# Fitting a nanobody to a charged face of a YlxR domain

This site posed a problem of mixed chemistry: arginines and glutamates lay close to a hydrophobic patch, so a binder had to pair with both kinds of charge while covering nonpolar surface. The target was a YlxR domain-containing protein from Bacillota, and the binder was a nanobody. All structures and changes in binding described here came from computation, not experiment.

Target sequence: MENKSGQGKEKRIPERQCLGCNRHRPKREMLRVVRGPDGSISLDFTGKKSGRGAYVCPERKCLQKARKSRRIENNLGCSIPEQVYDEMESELQAYEDRGTGNERAE

Starting nanobody: QVQLQESGGGLVQPGGSLRLSCTASESISGLIIMGWYRQISGKERELVARIYIMSGSIDYSDSVKGRFTITRDNTKNTVYLQMNSLKRGDTAVYYCNARSFGRGGLQEIWGQGTQVTVSS

In silico complex, binder last:
């Protein structure tokens, strides 16, 4: 039978819902968007930034879905300017060895 | 830096099976996701299957559910893709992919690709 995405049921790892795809995952596998005490919005790759956090899977697709639906803003209780979203998506960009970027030996 | 090496591609008849392997060149400590994407000729690269390293959670694309199985061997830093009931539409270059959080953000690592051809 099913188990609901088990957050808080029999799991000991804190889980959060992705605001892009709605799946629940351990928060350490997710990208954290933080509203700091000063109201600033940024990505938190270490989990150590102070403030309220909203979570998405570590994929541009999920950040983009959450951006489009305004769910990050709803979750954090604030507006997020488009340029801040652009900066977060840029920070999310992955380093690639093949197919898109690093082609020194080919 | 971590490098990914795929193997196991080849030519197979419809209905056949292949098993792909992807081995990381170093410890996968710190990786979040390993998995497989494919590029069918004339199309964009698409997700096939991925596994989250910490939780073991697995995602499959709808087109391969029930036919493909991703597994891993943590002691060998390797993930496998068992491909059963292969169809001509599965013909593609298959790429291993890994993701981690790095100093400058999310890092994504690609293998060089291995060709899978399904033809009779």
């Amino acid at each position: 039978m099913e188990n609901k995405s088990g957050q808080g049921k029999e799991k000991r790892i804190p889980e959060r819902q992705c605001l892009g795809c709605n799946r629940h995952r351990p928060k350490r596998e997710m990208l954290r968007v933080v509203r700091g005490p000063d109201g600033s919005i940024s990505l938190d790759f270490t989990g150590k930034k102070s403030g309220r956090g909203a979570y998405v899977c570590p994929e541009r697709k999920c950040l983009q879905k959450a951006r489009k639906s305004r769910r990050i803003e709803n979750n954090l209780g604030c507006s997020i300017p488009e340029q801040v979203y652009d900066e977060m998506e840029s920070e999310l960009q992955a380093y690639e060895d093949r197919g898109t970027g690093n082609e020194r030996a080919e | 830096q971590v490098q990914l090496q795929e193997s196991g591609g080849g030519l197979v008849q419809p209905g056949g099976s292949l098993r792909l392997s992807c081995t990381a060149s170093e410890s996968i400590s710190g990786l979040i996701i390993m998995g497989w994407y494919r590029q069918i000729s004339g199309k964009e690269r698409e997700l096939v299957a991925r596994i989250y390293i910490m939780s073991g959670s697995i995602d499959y694309s709808d087109s391969v559910k029930g036919r493909f199985t991703i597994t891993r061997d943590n002691t060998k830093n390797t993930v496998y893709l068992q491909m059963n009931s292969l169809k001509r539409g599965d013909t593609a270059v298959y790429y291993c992919n890994a993701r981690s959080f790095g100093r400058g953000g999310l890092q994504e690592i690609w293998g060089q690709g291995t060709q899978v051809t399904v033809s009779s």

Residues are numbered sequentially along each chain, not by an antibody scheme. At the start, the nanobody's CDR2 loop faced target Arg23, Arg25 and Glu29, while CDR3 covered the patch around target Phe45 and reached the helix carrying Tyr95 and Glu96. This design was the first lead, and each variant was built on the current lead and compared with it.

## 1. R99K

R99K, in CDR3, left predicted affinity about level. The binder's arginine had hydrogen-bonded to the backbone of target Pro58, whereas lysine formed a salt bridge with target Glu96. One polar contact apparently paid for the other, and the lead stayed the same.

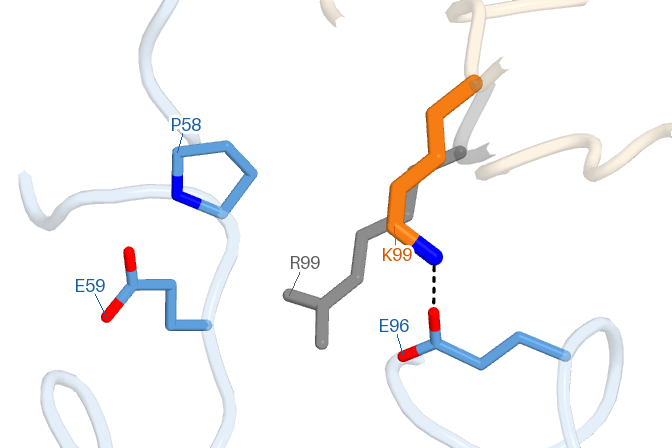
R99K beside target Pro58, Glu59 and Glu96, with the old side chain gray, the new one orange and target residues blue. Each close-up shows one of several predicted models, with close polar atoms joined by dashes; the text goes by what most predictions agree on, which may be fewer bonds.

## 2. R99I, L106D, E108K

The CDR3 mutations R99I, L106D and E108K made a poorer predicted binder, which was set aside. No reliable pose emerged. Isoleucine could not supply the arginine's hydrogen bond to target Pro58, and aspartate put a charge where leucine had packed on target Leu92. Either might have outweighed any benefit of lysine near target Glu96.

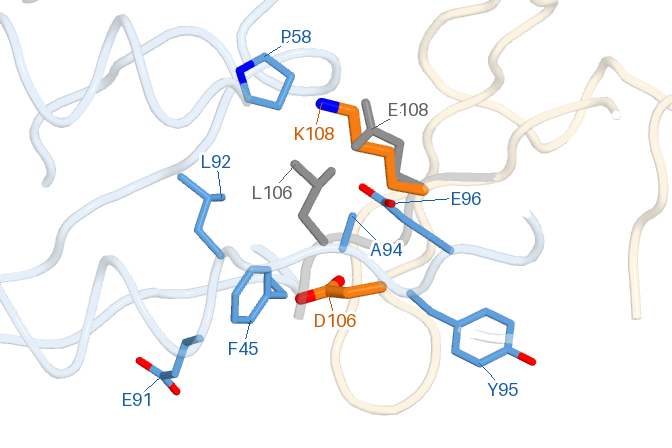
E108K and L106D laid onto the earlier pose, near target Leu92, Tyr95 and Glu96.

## 3. E108R

With E108R in CDR3, the prediction hardly moved, and the lead was retained. The binder's glutamate had sat against the like charge of target Glu96. Arginine removed that repulsion but only packed there, forming no salt bridge. The pose also shifted and binder Phe101 left target Pro58, perhaps cancelling any gain.

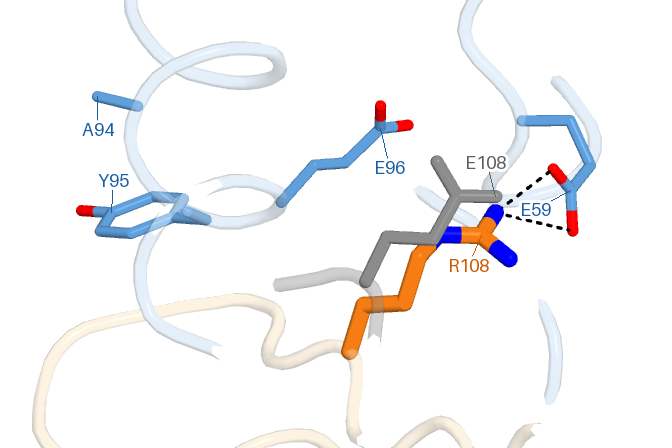
E108R with target Glu59, Tyr95 and Glu96.

## 4. I32Y, F101A, Q107Y

Combining I32Y in CDR1 with F101A and Q107Y in CDR3 was predicted to be very harmful. The variant had no dependable pose and was dropped. Alanine removed the ring that had covered target Met30, Leu31, Phe45 and Pro58, a plausible cause. The tyrosines might also have crowded target Glu29 and Tyr95, where the binder's isoleucine and glutamine had packed.

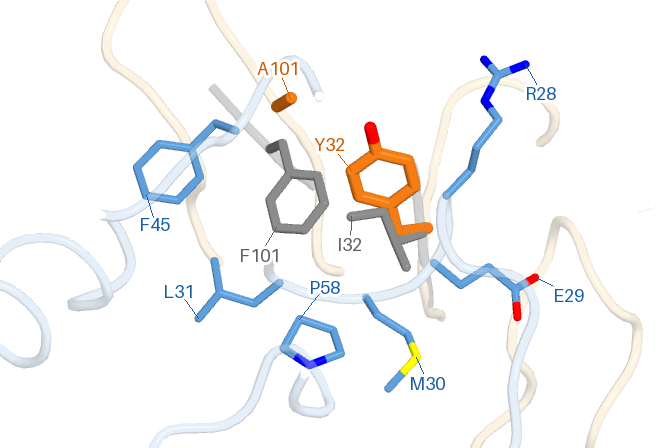
I32Y and F101A laid onto the earlier pose, near target Glu29, Met30, Leu31, Phe45 and Pro58.

## 5. E108N

E108N, in CDR3, raised predicted affinity sharply and became the current lead. In place of an acid beside target Glu96, a neutral amide hydrogen-bonded to the backbone of target Tyr95 and Glu96. It also packed on target Tyr95 and Gly99, and its main chain paired with that of target Thr100.

As the pose shifted, binder Arg99 and Ser100 engaged target Tyr95, and binder Ser57 bonded to target Arg23. Arginine at position 108 had also removed the repulsion without helping, so a compact, uncharged side chain seemed to be what let the loop settle.

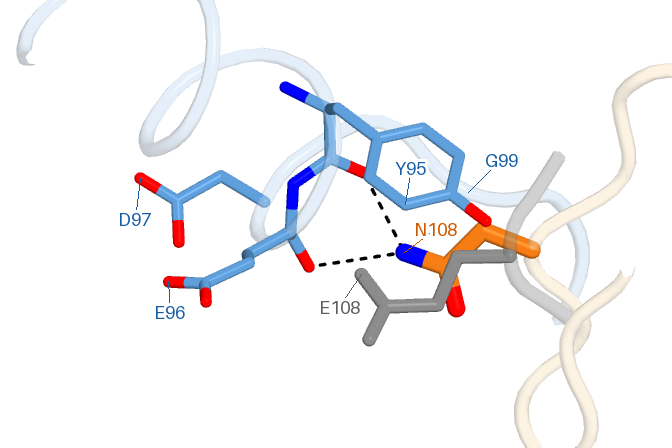
E108N, with the old binder laid onto the new pose, near target Tyr95, Glu96, Asp97 and Gly99.

## 6. L31F

L31F, in CDR1, was predicted to be harmless but no improvement, and was not kept. Neither side chain touched the target consistently, so the larger ring presumably had nothing to pack against.

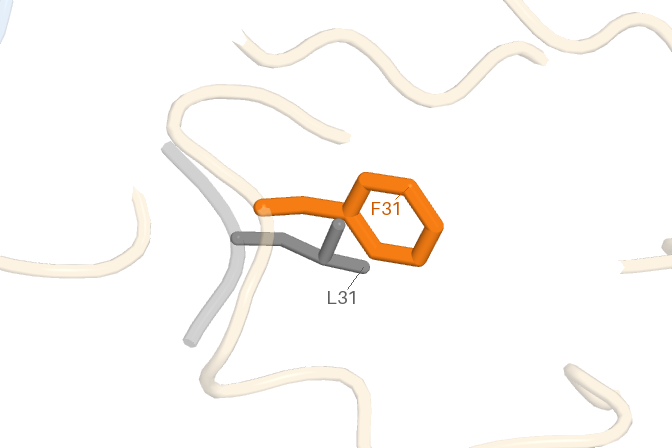
L31F, with no target residue close enough to be drawn.

## 7. R50L, S55T, I58V

The CDR2 mutations R50L, S55T and I58V came out far behind in the prediction and were discarded. The complex could not be placed with confidence. Leucine gave up the salt bridge to target Glu59, and threonine added a methyl where serine had fitted against target Pro26 and bonded to Glu29. Binder Ile58 had only grazed target Arg23, making it the weakest suspect.

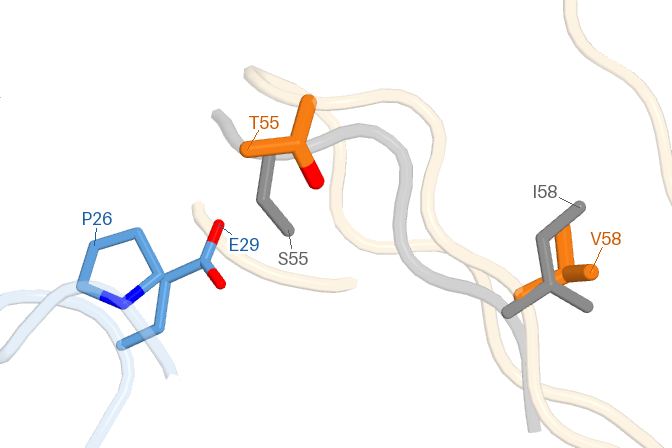
S55T and I58V laid onto the earlier pose, near target Pro26 and Glu29.

## 8. R50W, S55Q, F101L

With R50W and S55Q in CDR2 and F101L in CDR3, the nanobody was much less likely to bind, by the model. Its pose was uncertain, and the lead stood. Tryptophan could not replace the charge pairing with target Glu59, glutamine was probably long for the serine's niche, and leucine offered less surface to target Met30, Leu31 and Pro58. Their effects could not be separated.

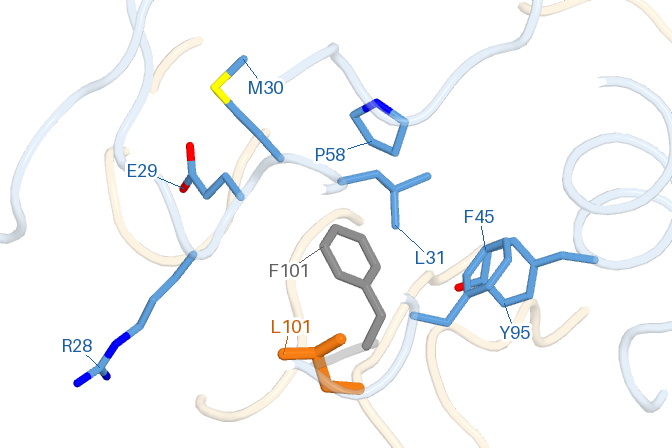
F101L laid onto the earlier pose, near target Met30, Leu31, Phe45 and Pro58.

## 9. Y52F, L106R, N108E

Predicted affinity fell steeply with Y52F in CDR2 plus L106R and N108E in CDR3, and none was kept. There was no trustworthy pose, but N108E undid the large gain of variant 5, and arginine brought charge to where leucine had packed on target Phe45 and Tyr95. Y52F removed only a hydroxyl from the ring lying on target Arg25, Glu29 and Pro58.

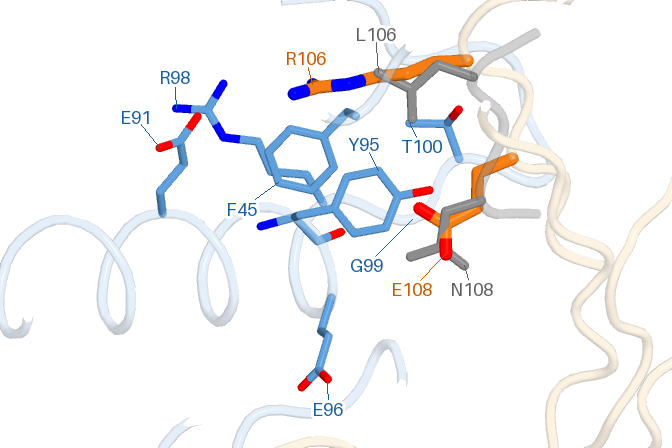
N108E and L106R with target Phe45, Tyr95, Glu96 and Thr100.

## 10. I32V, Y52I, F101L

I32V, Y52I and F101L, one in each CDR, gave a far poorer predicted binder that went no further. Its placement was unresolved. All three shrank side chains that had packed on target Glu29, and the lost rings had also covered target Pro58. Staying hydrophobic apparently did not make up for the missing size or shape.

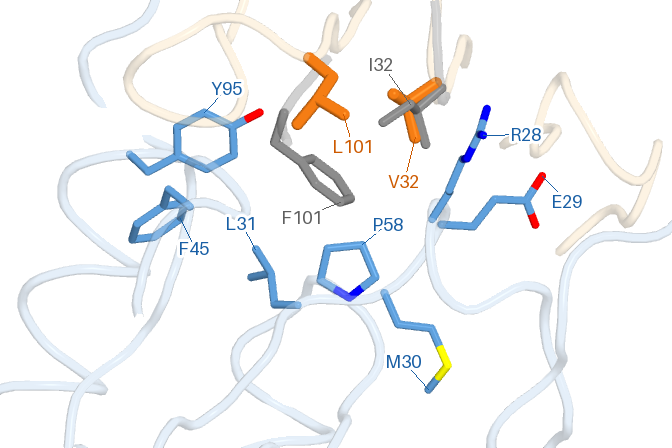
F101L and I32V laid onto the earlier pose, near target Glu29, Met30, Leu31 and Pro58.

## 11. N108D

N108D, in CDR3, came out behind in the prediction, so asparagine stayed. Aspartate lost the bonds to the target's backbone and only brushed target Glu96. In the shifted pose, binder Arg99 and Ser100 let go of target Tyr95, although binder Leu106 reached target Leu92. Since the two side chains are nearly the same shape, this pointed to chemistry: aspartate is negative and cannot donate hydrogen bonds to backbone carbonyls.

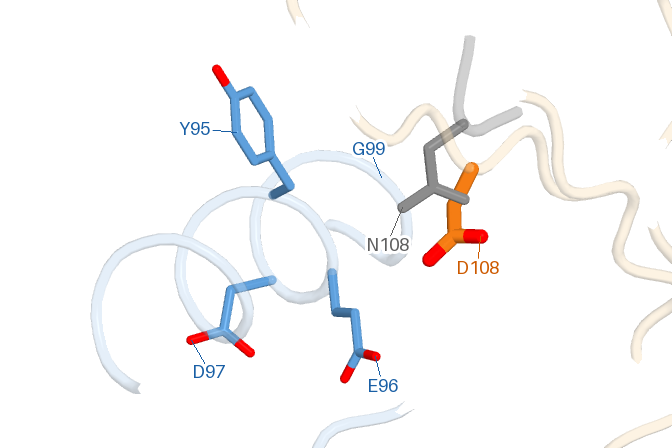
N108D with target Tyr95, Glu96, Asp97 and Gly99.

## 12. G30S, M54Y, R99K

G30S in CDR1, M54Y in CDR2 and R99K in CDR3 together gave a better predicted binder, which became the current lead. Tyrosine kept the methionine's packing on target Ile13, Pro26, Arg28 and Glu29 and added a hydrogen bond to the Ile13 backbone. Binder Ser30 made no steady contact, and Lys99 touched target Tyr95 more lightly than arginine had.

Elsewhere, binder Arg103 paired backbones with target Thr46 and binder Ile109 met target Thr100, while binder Trp110 left target Gly99. M54Y was the likeliest contributor, but it was never tested alone.

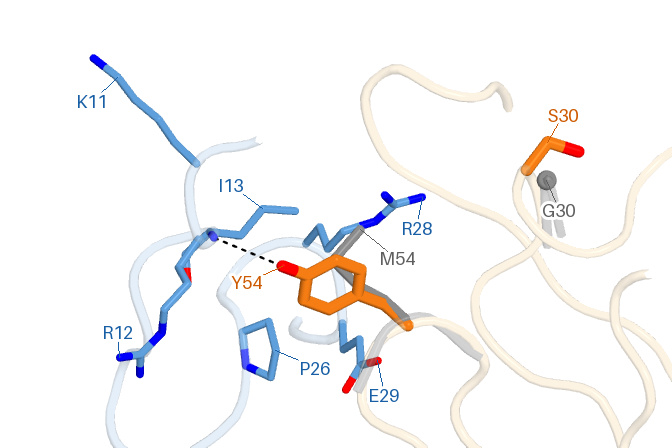
M54Y and G30S with target Ile13, Pro26, Arg28 and Glu29.

## 13. S100I

S100I, in CDR3, was predicted to be strongly harmful and was not adopted. Serine had shared a backbone hydrogen bond with target Tyr95, while isoleucine made no lasting contact. The pose shifted, and binder Arg50, Tyr54 and Phe101 lost packing on target Glu59, Ile13 and Glu29, respectively, though new contacts formed at target Arg28, Phe45 and Thr46. The branched side chain may have distorted the loop.

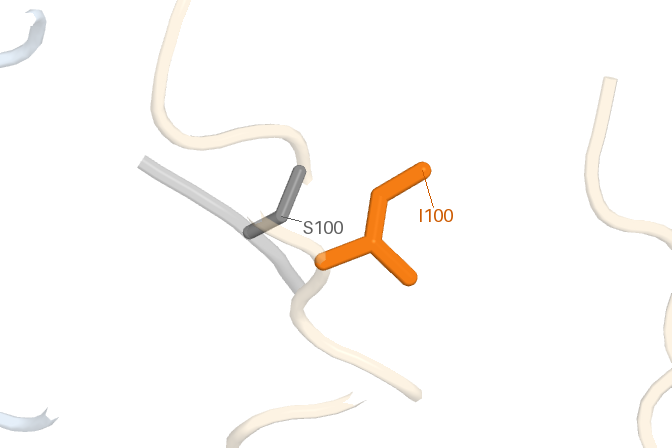
S100I, with no target residue near enough to be drawn.

## 14. Y52F, S55T, N108D

Y52F and S55T in CDR2, with N108D in CDR3, lowered predicted affinity greatly. No convincing pose was found, and the lead was unchanged. Aspartate, already unfavorable alone, replaced an amide that had bonded to the backbone of target Tyr95, Glu96 and Arg98. The lost hydroxyl near target Arg25 or the extra methyl near target Pro26 might have deepened the loss.

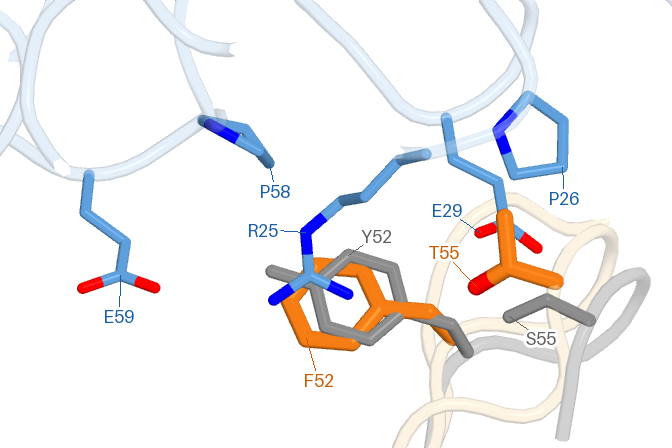
Y52F and S55T laid onto the earlier pose, near target Arg25, Pro26, Glu29 and Pro58.

## 15. I33L, G102K, N108V

With I33L in CDR1 plus G102K and N108V in CDR3, the design came out ahead in the prediction and became the current lead. Valine gave up the amide's hydrogen bonds but packed on target Glu96 and Gly99 and kept the main-chain pairing with target Thr100. Binder Leu33 skimmed target Pro58 as isoleucine had, and Lys102 lost the glycine's backbone bond to target Phe45.

Binder Lys99 gained a salt bridge to target Glu96 and a bond to the Pro58 backbone. Binder Phe101 traded target Glu29 and Pro58 for Phe45, and binder Ser100 released target Tyr95. No single mutation could be credited, but the result suggested that an amide was not essential at position 108.

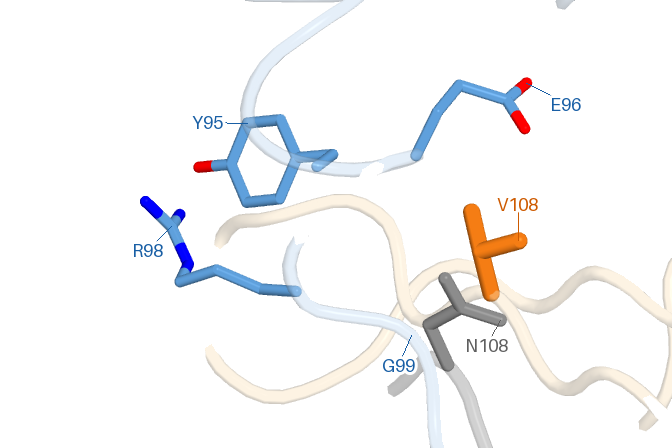
N108V with target Tyr95, Glu96, Arg98 and Gly99.

## 16. K99R, L106R, V108D

The CDR3 mutations K99R, L106R and V108D left the nanobody far less likely to bind, by the model, and were not carried forward. The pose was again in doubt. Aspartate returned an acid to the vicinity of target Glu96, and arginine replaced the leucine on target Phe45 and Tyr95. K99R might have disturbed the salt bridges to target Glu59 and Glu96, though the two residues had been interchangeable in variant 1.

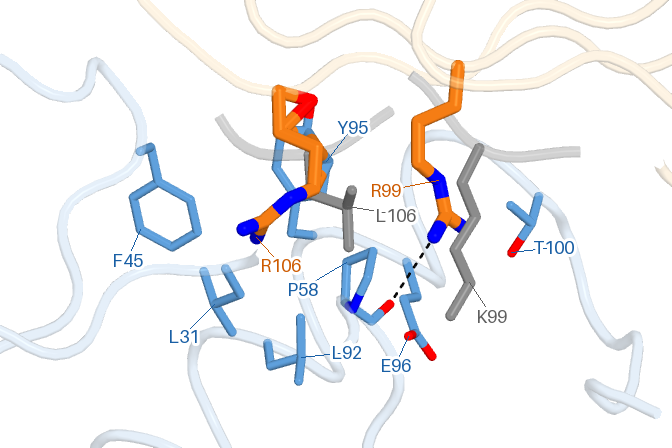
L106R and K99R with target Phe45, Pro58, Tyr95 and Glu96.

## The resulting design

Variant 15 was the best overall, a far better predicted binder than the start, with a confidently modelled interface. It differed from the start by G30S, I33L, M54Y, R99K, G102K and E108V.

Final sequence: QVQLQESGGGLVQPGGSLRLSCTASESISSLILMGWYRQISGKERELVARIYIYSGSIDYSDSVKGRFTITRDNTKNTVYLQMNSLKRGDTAVYYCNAKSFKRGGLQVIWGQGTQVTVSS

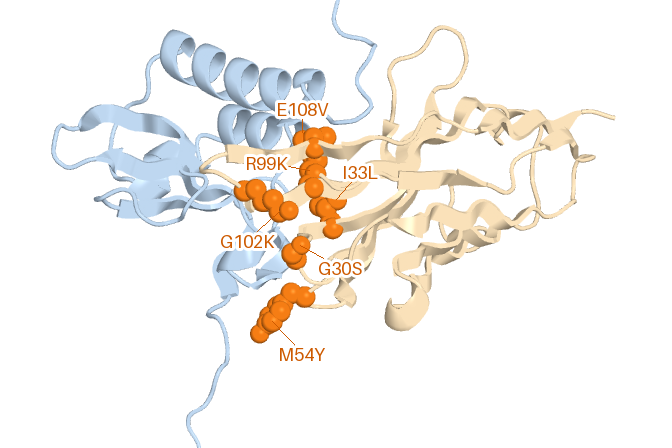
The whole final complex, with the target pale blue, the binder pale orange and side chains that differ from the start as orange spheres.

## What this target wants

The predictions most clearly favored a compact, uncharged residue at binder position 108, either asparagine or valine, beside target Glu96 and paired with the backbone of target Thr100. Acids there were unfavorable, and arginine was no better than glutamate. They also favored keeping Ser100 in the binder over a bulky isoleucine.

In the best model, binder Arg50 and Lys99 met the target's acids, Glu59 and Glu96, while binder Ser57 and Asp59 met target Arg23 and Arg25. Binder Ile32, Tyr52, Tyr54 and the small, polar Ser55 surrounded target Glu29. Binder Phe101 and Leu106 covered the hydrophobic patch of target Met30, Leu31, Phe45 and Tyr95.

The predictions argued against shrinking the rings at binder positions 52 and 101, enlarging position 55, removing the charge at 50 or adding one at 106. Those warnings were less certain, because each came only from variants carrying several mutations.